# Side-chain swaps in a minibinder against a 4'-phosphopantetheinyl transferase

The target is a 4'-phosphopantetheinyl transferase superfamily protein from Cyanophyceae.

Target sequence: MFQDSVARTKIKGVGVDIASISRIAQLIKNYDRETLTTVFTAGELDYCSSASDLELAYTLCFAIKESVGKALATGLVDIDWHEIEAELNNDRPKICLHGKAHVREQKLGIKKWLVNWWEWECYVLVHVLAV

Starting binder sequence: DDEKDEEKTEKEVSKQVEEQEKKVVKEVKDIDEDSELFEKMLEKALKKLAKETLKLVKEELKEKDDDDDD

The two are predicted to dock like this:
């Protein structure tokens, strides 16, 4: 009755981004921690600052946030950057949305996020899937 | 019917990836690097990543077909 005959899309969105490691390295060098918390969560800052390749870790977090914005179709309008959190302590990054970003993913029916990425030259290439 | 839904989903994801990759390549070319060799190498890297992403899409679609309702 309430299920429709139209095929449901299991993939709710996709985001693609590339980020320059050298530009992100400049960002984290040029701004204090208070300013960086407008972009990164405290957990991200703690993890990335202790990573063996911290510039890569920060760049991956940054590219993931941009990719999520593209997958949400509206970009990051009305969403704060730190509401998109990347957890890098796993084989594949995990994404957790908070606040308004979480409300947005719920409205879109997104139940989980998948991330595929690699480092290429001085760039980080990221794809995210909203599922 | 499920195969048609999966093909439609895979095609839509592939289309979105392709569209966004073209934009990303253009943005890098306009701002950072205007080199035909660099552009070709970047496109190749992005296509390799897209292939891996489509594997994830296929795996996700197959897994949900089995018994992922509850």
């Amino acid at each position: 009755m309430f299920q429709d005959s139209v095929a449901r899309t299991k993939i709710k969105g996709v985001g693609v981004d590339i980020a320059s490691i050298s530009r992100i390295a400049q960002l984290i060098k040029n701004y204090d921690r208070e300013t960086l918390t407008t972009v990164f969560t405290a957990g991200e800052l703690d993890y990335c600052s202790s990573a063996s390749d911290l510039e890569l870790a920060y760049t991956l977090c940054f590219a993931i946030k941009e990719s999520v914005g593209k997958a949400l179709a509206t970009g990051l309008v009305d969403i704060d950057w730190h509401e998109i959190e990347a957890e890098l302590n796993n084989d594949r990054p995990k994404i957790c949305l908070h606040g308004k970003a979480h409300v947005r993913e719920q409205k879109l029916g997104i139940k989980k996020w998948l991330v595929n990425w690699w480092e290429w030259e001085c760039y980080v290439l990221v794809h995210v899937l909203a599922v | 019917d499920d195969e048609k839904d999966e093909e439609k989903t895979e095609k839509e994801v592939s289309k979105q990836v392709e569209e966004q990759e073209k934009k990303v390549v253009k943005e890098v070319k306009d701002i950072d690097e205007d080199s035909e060799l660099f552009e070709k190498m970047l496109e190749k890297a992005l296509k390799k990543l897209a292939k891996e992403t489509l594997k994830l899409v296929k795996e996700e679609l197959k897994e949900k077909d089995d018994d992922d309702d509850d």

Every structure and binding outcome here is a computed prediction, not a measurement.

## V24E and L49F

What is the binding outcome of V24E with L49F?

A predicted improvement on the starting design. In the binder's first helix, Val24 touches only target Ile18. Glu24 keeps that contact, hydrogen-bonds to the Ile18 backbone and forms a salt bridge with target Lys70, though it sits near the target's like-charged Asp17. In the second helix, Phe49 keeps leucine's contacts with target Trp118 and Leu125, trading Asn116, Trp117 and His127 for Trp120. Either swap could account for the gain, and both enter the baseline, the best design so far.

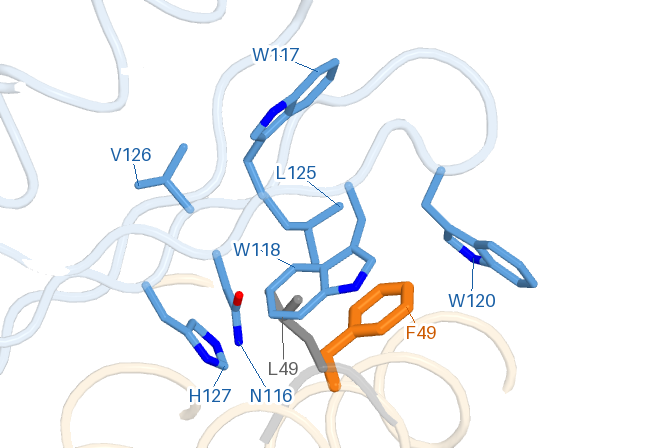
L49F, with the old side chain in gray, the new one in orange and target residues, including Trp118, Trp120 and Leu125, in blue. These views use one predicted model apiece and draw its polar contacts as dashes; the discussion ignores those that don't recur across predictions.

## Q16Y, T53R and K64R

Is the Q16Y, T53R, K64R mutant a stronger binder?

No, it is predicted to be far weaker, with no reliable placement on the target. In the baseline, Thr53 hydrogen-bonds to target Asn116 and His127, Gln16 rests on target Val14, and Lys64 grazes target Lys10. A long, charged arginine may not fit the threonine's site, but the other swaps could contribute. The baseline stays.

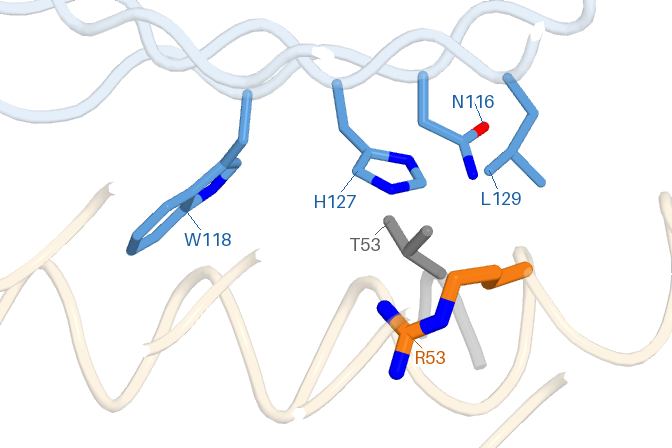
T53R beside target Asn116, Trp118, His127 and Leu129.

## E24N, F38Y and E60T

Which better describes the E24N, F38Y, E60T mutant: stronger than the baseline, or weaker?

Much weaker in the prediction, and its bound position is uncertain. The swaps remove the charges that pair binder Glu24 with target Lys70 and binder Glu60 with target Lys112, and add a hydroxyl to the ring lying against target Tyr123. Losing the salt bridges is a plausible cause. None of the swaps is kept.

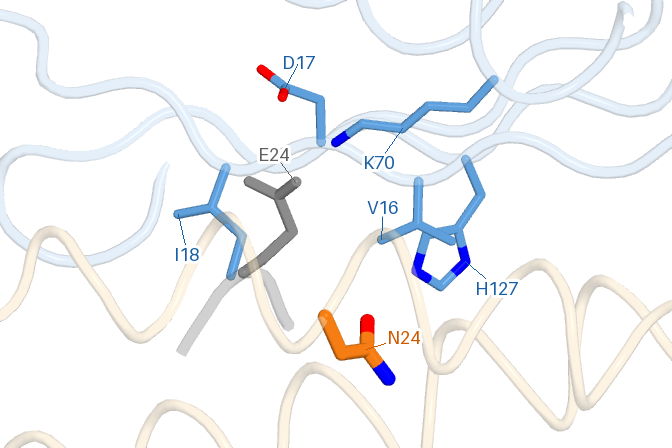
E24N, overlaid on the earlier design's pose, near target Asp17, Ile18 and Lys70.

## L61E

How does L61E affect this binder compared with the baseline?

It is expected to underperform. Leu61, at the end of the second helix, lies against target Lys10. Glu61 meets target Thr9 instead and forms no salt bridge with the lysine. Binder Val13 and Val57 also lose touch with target Val14 and Leu129, respectively. Leucine's nonpolar packing seems to help seat this end of the binder, and Leu61 stays.

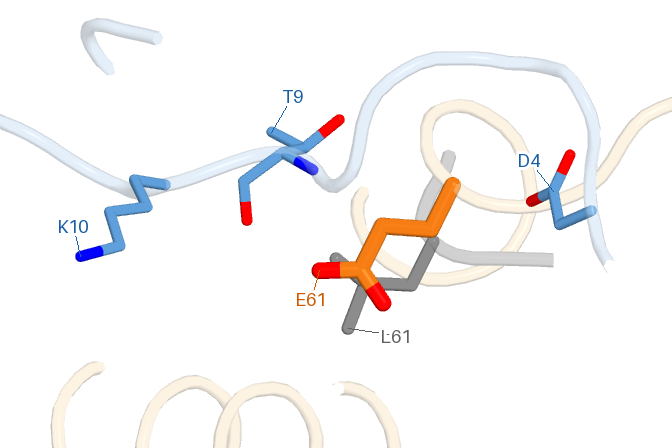
L61E with target Asp4, Thr9 and Lys10.

## E21Q

Does binding get worse or better with E21Q?

Better, according to the prediction. Both Glu21 and Gln21, in the first helix, hydrogen-bond to target His127, so the contacts do not explain the gain. Perhaps a neutral amide costs less to shield from water than a charged carboxylate while still making the bond. Gln21 joins the baseline.

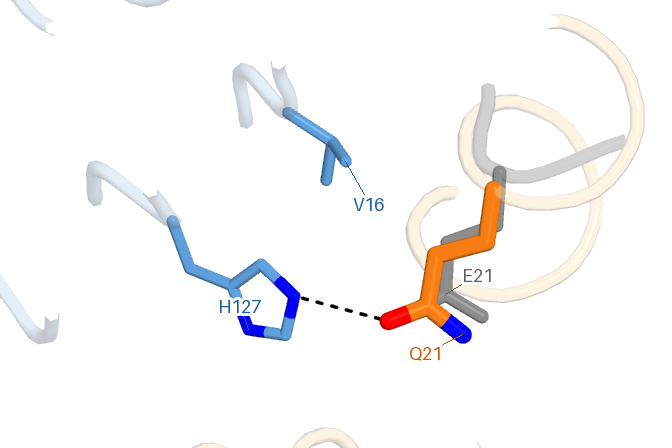
E21Q next to target Val16 and His127.

## D5P, M41F and E52D

What do D5P, M41F and E52D together do to binding?

They bring no meaningful predicted shift. Binder Pro5 touches target Lys12 and Leu108, whereas Asp5 has no lasting partner. Binder Phe41 lies on target Trp120, as methionine does. Binder Asp52 stays against target Trp118, but the hydrogen bond moves from that residue to target Asn116. Other contacts appear near the binder's N-terminus while some packing on target Ile11, Val14 and Leu129 disappears, so gains and losses may cancel. The baseline is unchanged.

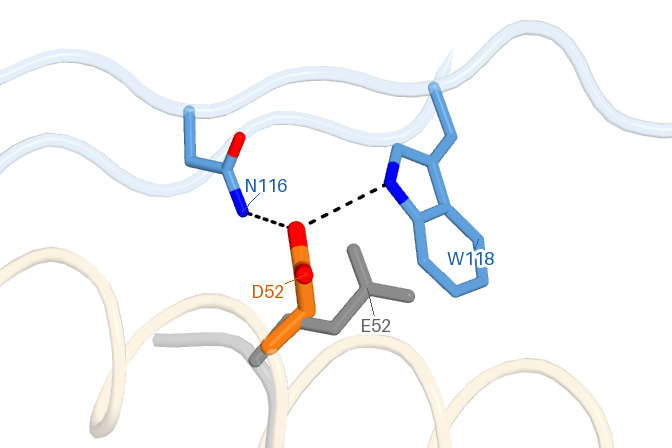
E52D with target Asn116 and Trp118.

## D2E, T53W and V57M

Does the D2E, T53W, V57M mutant bind more strongly?

No, its computed binding is far weaker, and no convincing complex emerges. Binder Asp2 has no stable contact to lose, but Thr53 and Val57 both sit on target Leu129. Both grow larger, and tryptophan is unlikely to reproduce threonine's hydrogen bonds to target Asn116 and His127. As with T53R, crowding is a reasonable guess, though neither mutant isolates it. The swaps are dropped.

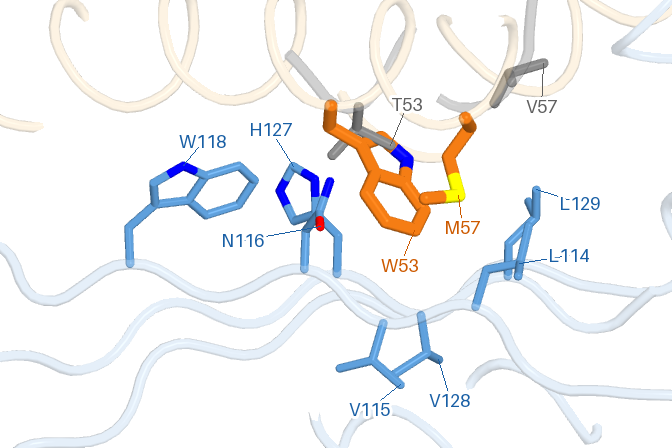
T53W and V57M among target Leu114, Asn116, His127 and Leu129.

## Q21L

Is the Q21L mutant better described as stronger or weaker than the baseline?

Weaker, by a large predicted margin. Binder Leu21 touches target Ile18 but cannot make glutamine's hydrogen bond to target His127. The second helix is affected too: Phe49 picks up target Val16, but Leu46 leaves target Ile18 and Leu125, and Glu52 loses its hydrogen bond to target Trp118. Together with E21Q, this suggests that His127 needs a polar partner here, preferably a neutral one. Gln21 stays.

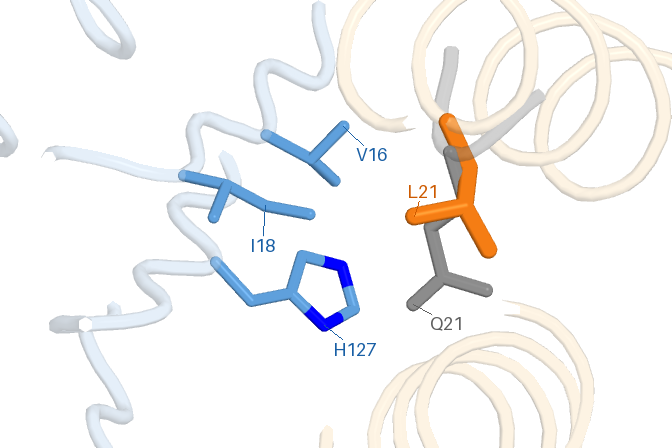
Q21L near target Val16, Ile18 and His127.

## V17L, I31E and F49I

How does the V17L, I31E, F49I mutant compare with the baseline?

It is predicted to outperform it. Binder Leu17 reaches target Val14 and His127, where valine meets target Val16. Binder Ile31 simply leans on target Arg23, while Glu31 adds a salt bridge and a backbone hydrogen bond. Binder Ile49 gives up target Trp120 but regains Asn116, Trp117 and His127, with a backbone hydrogen bond to Asn116. Charge pairing and nonpolar fit may both help, and all three swaps carry forward.

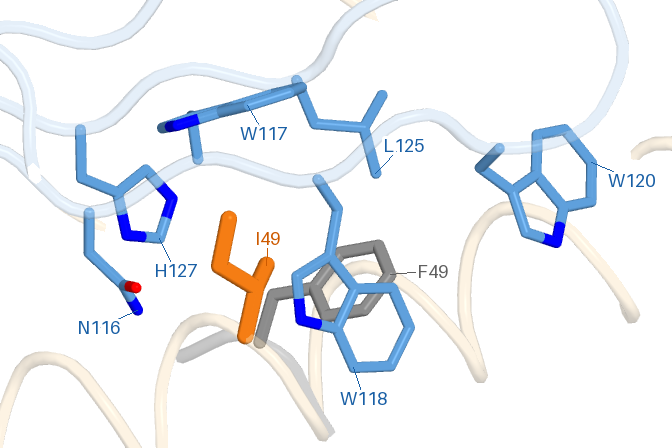
F49I against target Asn116, Trp117, Trp118, Trp120, Leu125 and His127.

## T9M, E24D and A45V

Is binding worse or better with T9M, E24D and A45V?

Far worse, the prediction says, with no dependable bound arrangement. Aspartate keeps the charge of binder Glu24 but may be too short to reach both Lys70 and the Ile18 backbone on the target. The other swaps enlarge binder Thr9, on target Ile11, and binder Ala45, on target Trp120. The effects cannot be separated, and the baseline stands.

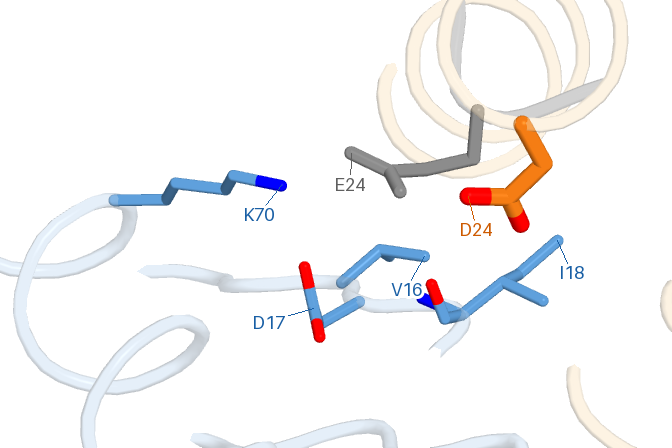
E24D, superimposed on the earlier design's pose, with target Val16, Asp17, Ile18 and Lys70.

## Q20F, L42K and A45Y

What is the outcome for binding of Q20F, L42K and A45Y?

A large predicted reduction, leaving the binder without a well-defined position. Binder Gln20 hydrogen-bonds to the backbone of target Val14 and Val16, which a phenylalanine side chain cannot do. L42K puts a charge where leucine lies against target Ile18 and Trp120, and A45Y adds a bulky ring beside that same tryptophan. Any of these could hurt, and none is retained.

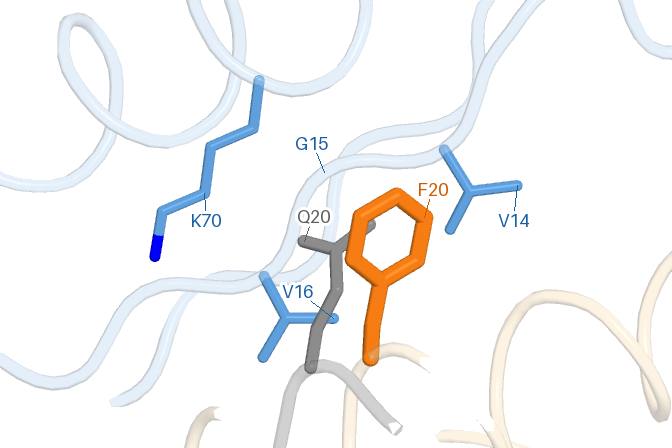
Q20F beside target Val14, Gly15, Val16 and Lys70.

## A45V, I49F and A50L

Do A45V, I49F and A50L make a stronger binder?

Yes, a stronger one as modeled. Binder Ala45 touches only target Trp120, while Val45 also reaches Trp118 and Leu125. Binder Phe49 loses the backbone hydrogen bond to target Asn116 but keeps isoleucine's packing partners and adds target Val126. Binder position 50 only brushes target His127, before and after.

Fuller coverage of this largely nonpolar face may outweigh the contacts lost by binder Thr9, Val13 and Glu52. All three swaps enter the baseline. A45V also appears in the much poorer mutant with T9M and E24D, which shows the risk of judging a swap by its group.

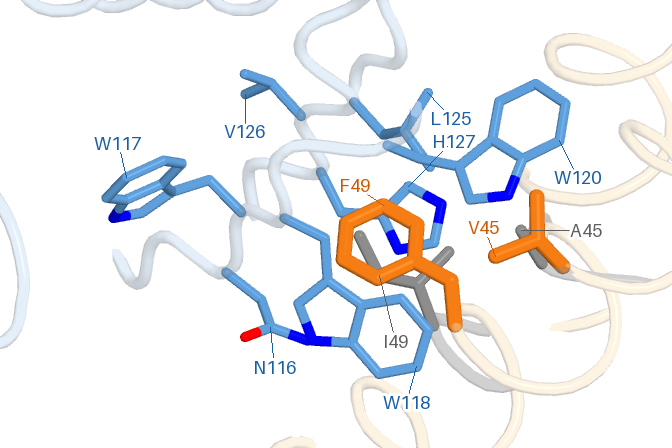
I49F and A45V with target Trp118, Trp120, Leu125 and Val126.

## Q21I, F49Y and E60L

Which fits the Q21I, F49Y, E60L mutant: a stronger binder than the baseline, or a weaker one?

A far weaker one by prediction, with no trustworthy bound structure. Isoleucine cannot supply the hydrogen bond from binder Gln21 to target His127, echoing Q21L. Leucine cannot replace the salt bridge from binder Glu60 to target Lys112, and binder Tyr49 brings a hydroxyl to a mostly nonpolar site. Each swap's share is unknown, and all are discarded.

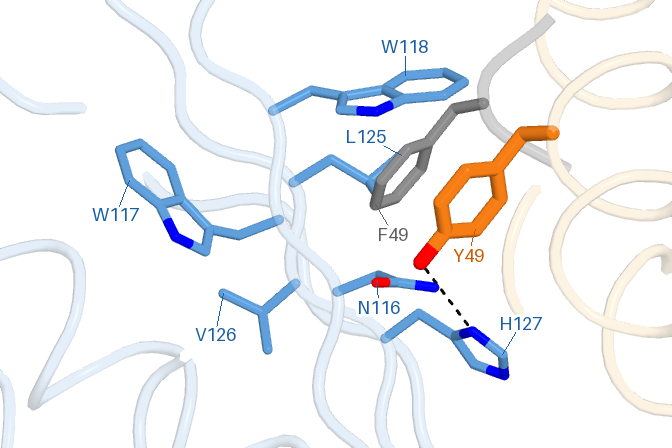
F49Y near target Asn116, Trp118, Leu125 and His127.

## F49E and L61I

How do F49E and L61I affect the binder relative to the baseline?

The mutant is expected to underperform badly. Binder Phe49 spans target Asn116 to Trp118 and Leu125 to His127, whereas Glu49 keeps only Trp118. Binder Val45 and Leu17 also lose packing, and Ile61 only skims target Lys10, on which leucine rests. A charge in the nonpolar center is the likelier cause, though L61I may add to it. Neither swap is kept.

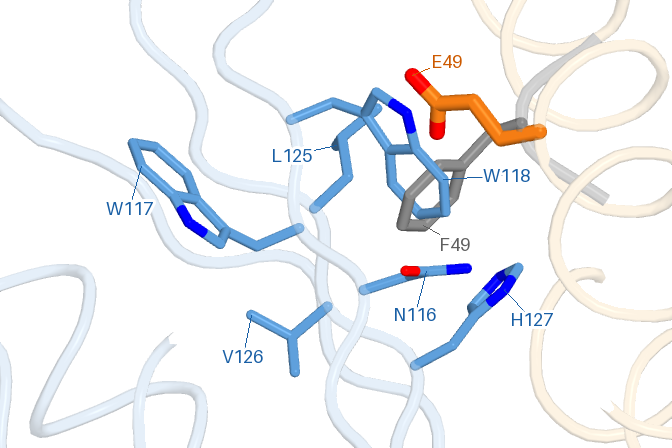
F49E with target Asn116, Trp117, Trp118, Leu125, Val126 and His127.

## E52S

Does E52S make binding worse or better?

Most likely neither, going by the prediction. Binder Ser52 still touches target Trp118 and gains a hydrogen bond to target Asn116, while binder Thr53 and Glu60 lose packing against target Leu129 and Lys10, respectively. As in the mutant containing E52D, bonding to Asn116 brings no net gain, suggesting a tolerant position. The baseline keeps Glu52.

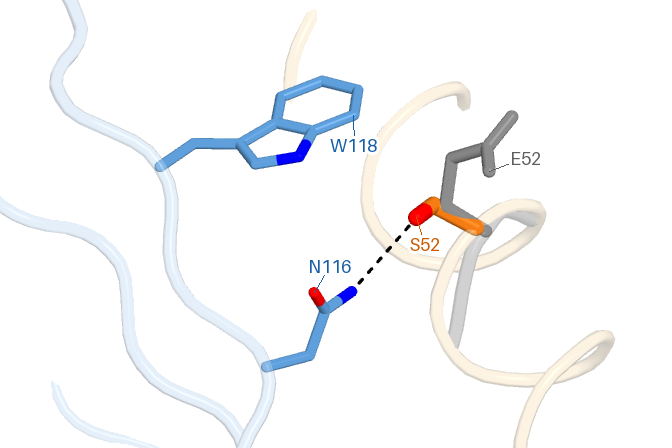
E52S beside target Asn116 and Trp118.

## D32N, K48L and F49Y

What happens to binding with D32N, K48L and F49Y?

It is predicted to decline. At binder position 32, a salt bridge with target Arg23 gives way to a hydrogen bond with target Tyr123. Binder Leu48 loses lysine's contact with target Trp118. Binder Tyr49 holds only target Trp118 and Leu125, binder Val45 loses both, and binder Leu56 leaves target Asn116. The hydroxyl may disturb the central packing, but the lost salt bridge could matter too. The baseline stays.

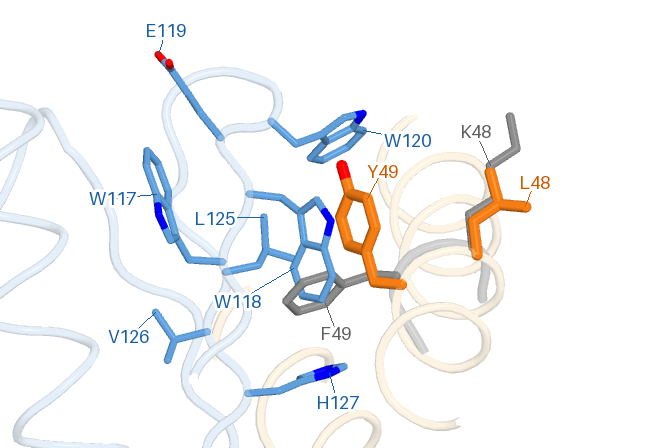
F49Y and K48L near target Trp118, Trp120, Leu125 and His127.

## What this target wants from a binder

The best design is the baseline reached with A45V, I49F and A50L. It differs from the start by V17L, E21Q, V24E, I31E, A45V, L49F and A50L, and is predicted to bind far better, with a confidently modeled interface.

Final binder sequence: DDEKDEEKTEKEVSKQLEEQQKKEVKEVKDEDEDSELFEKMLEKVLKKFLKETLKLVKEELKEKDDDDDD

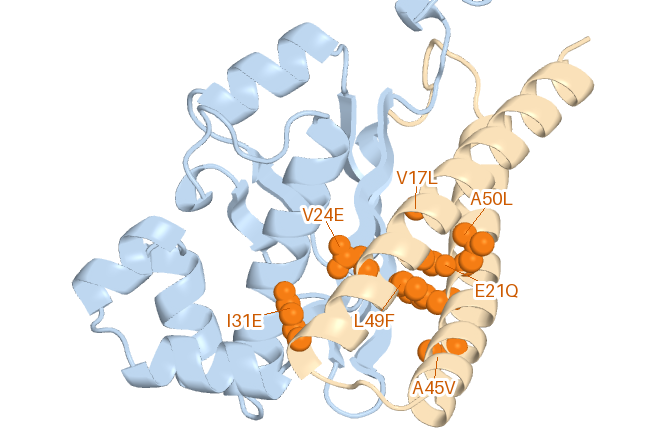
The whole final complex, with the target in pale blue, the binder in pale orange and side chains that differ from the start as orange spheres.

The predictions favor a nonpolar center, with binder Phe38, Met41, Leu42, Val45, Leu46 and Phe49 covering the target's strands around Ile18, Trp118, Trp120 and Leu125. At position 49, phenylalanine and isoleucine both appear in improved mutants, while tyrosine and glutamate appear only in poorer ones, always alongside other swaps.

Beside that center, they favor neutral hydrogen-bonding side chains. The clearest case is binder Gln21 facing target His127, where single swaps put glutamine above glutamate and far above leucine. Binder Gln20 bonds to the target's backbone, and the small Thr53 to target Asn116 and His127. Further out, the favored design sets acids against the target's basic residues: Glu24 with Lys70, Glu31 and Asp32 with Arg23, and Glu60 with Lys112. Binder position 52 seems to accept several polar side chains.

The predictions argue against a nonpolar residue at binder position 21 and glutamate in place of Leu61. On the less certain evidence of grouped swaps, they also disfavor bulk at 53, aromatic rings at 20 or 45, charge at 42 or 49, and shortening Glu24 or removing the salt-bridging acids.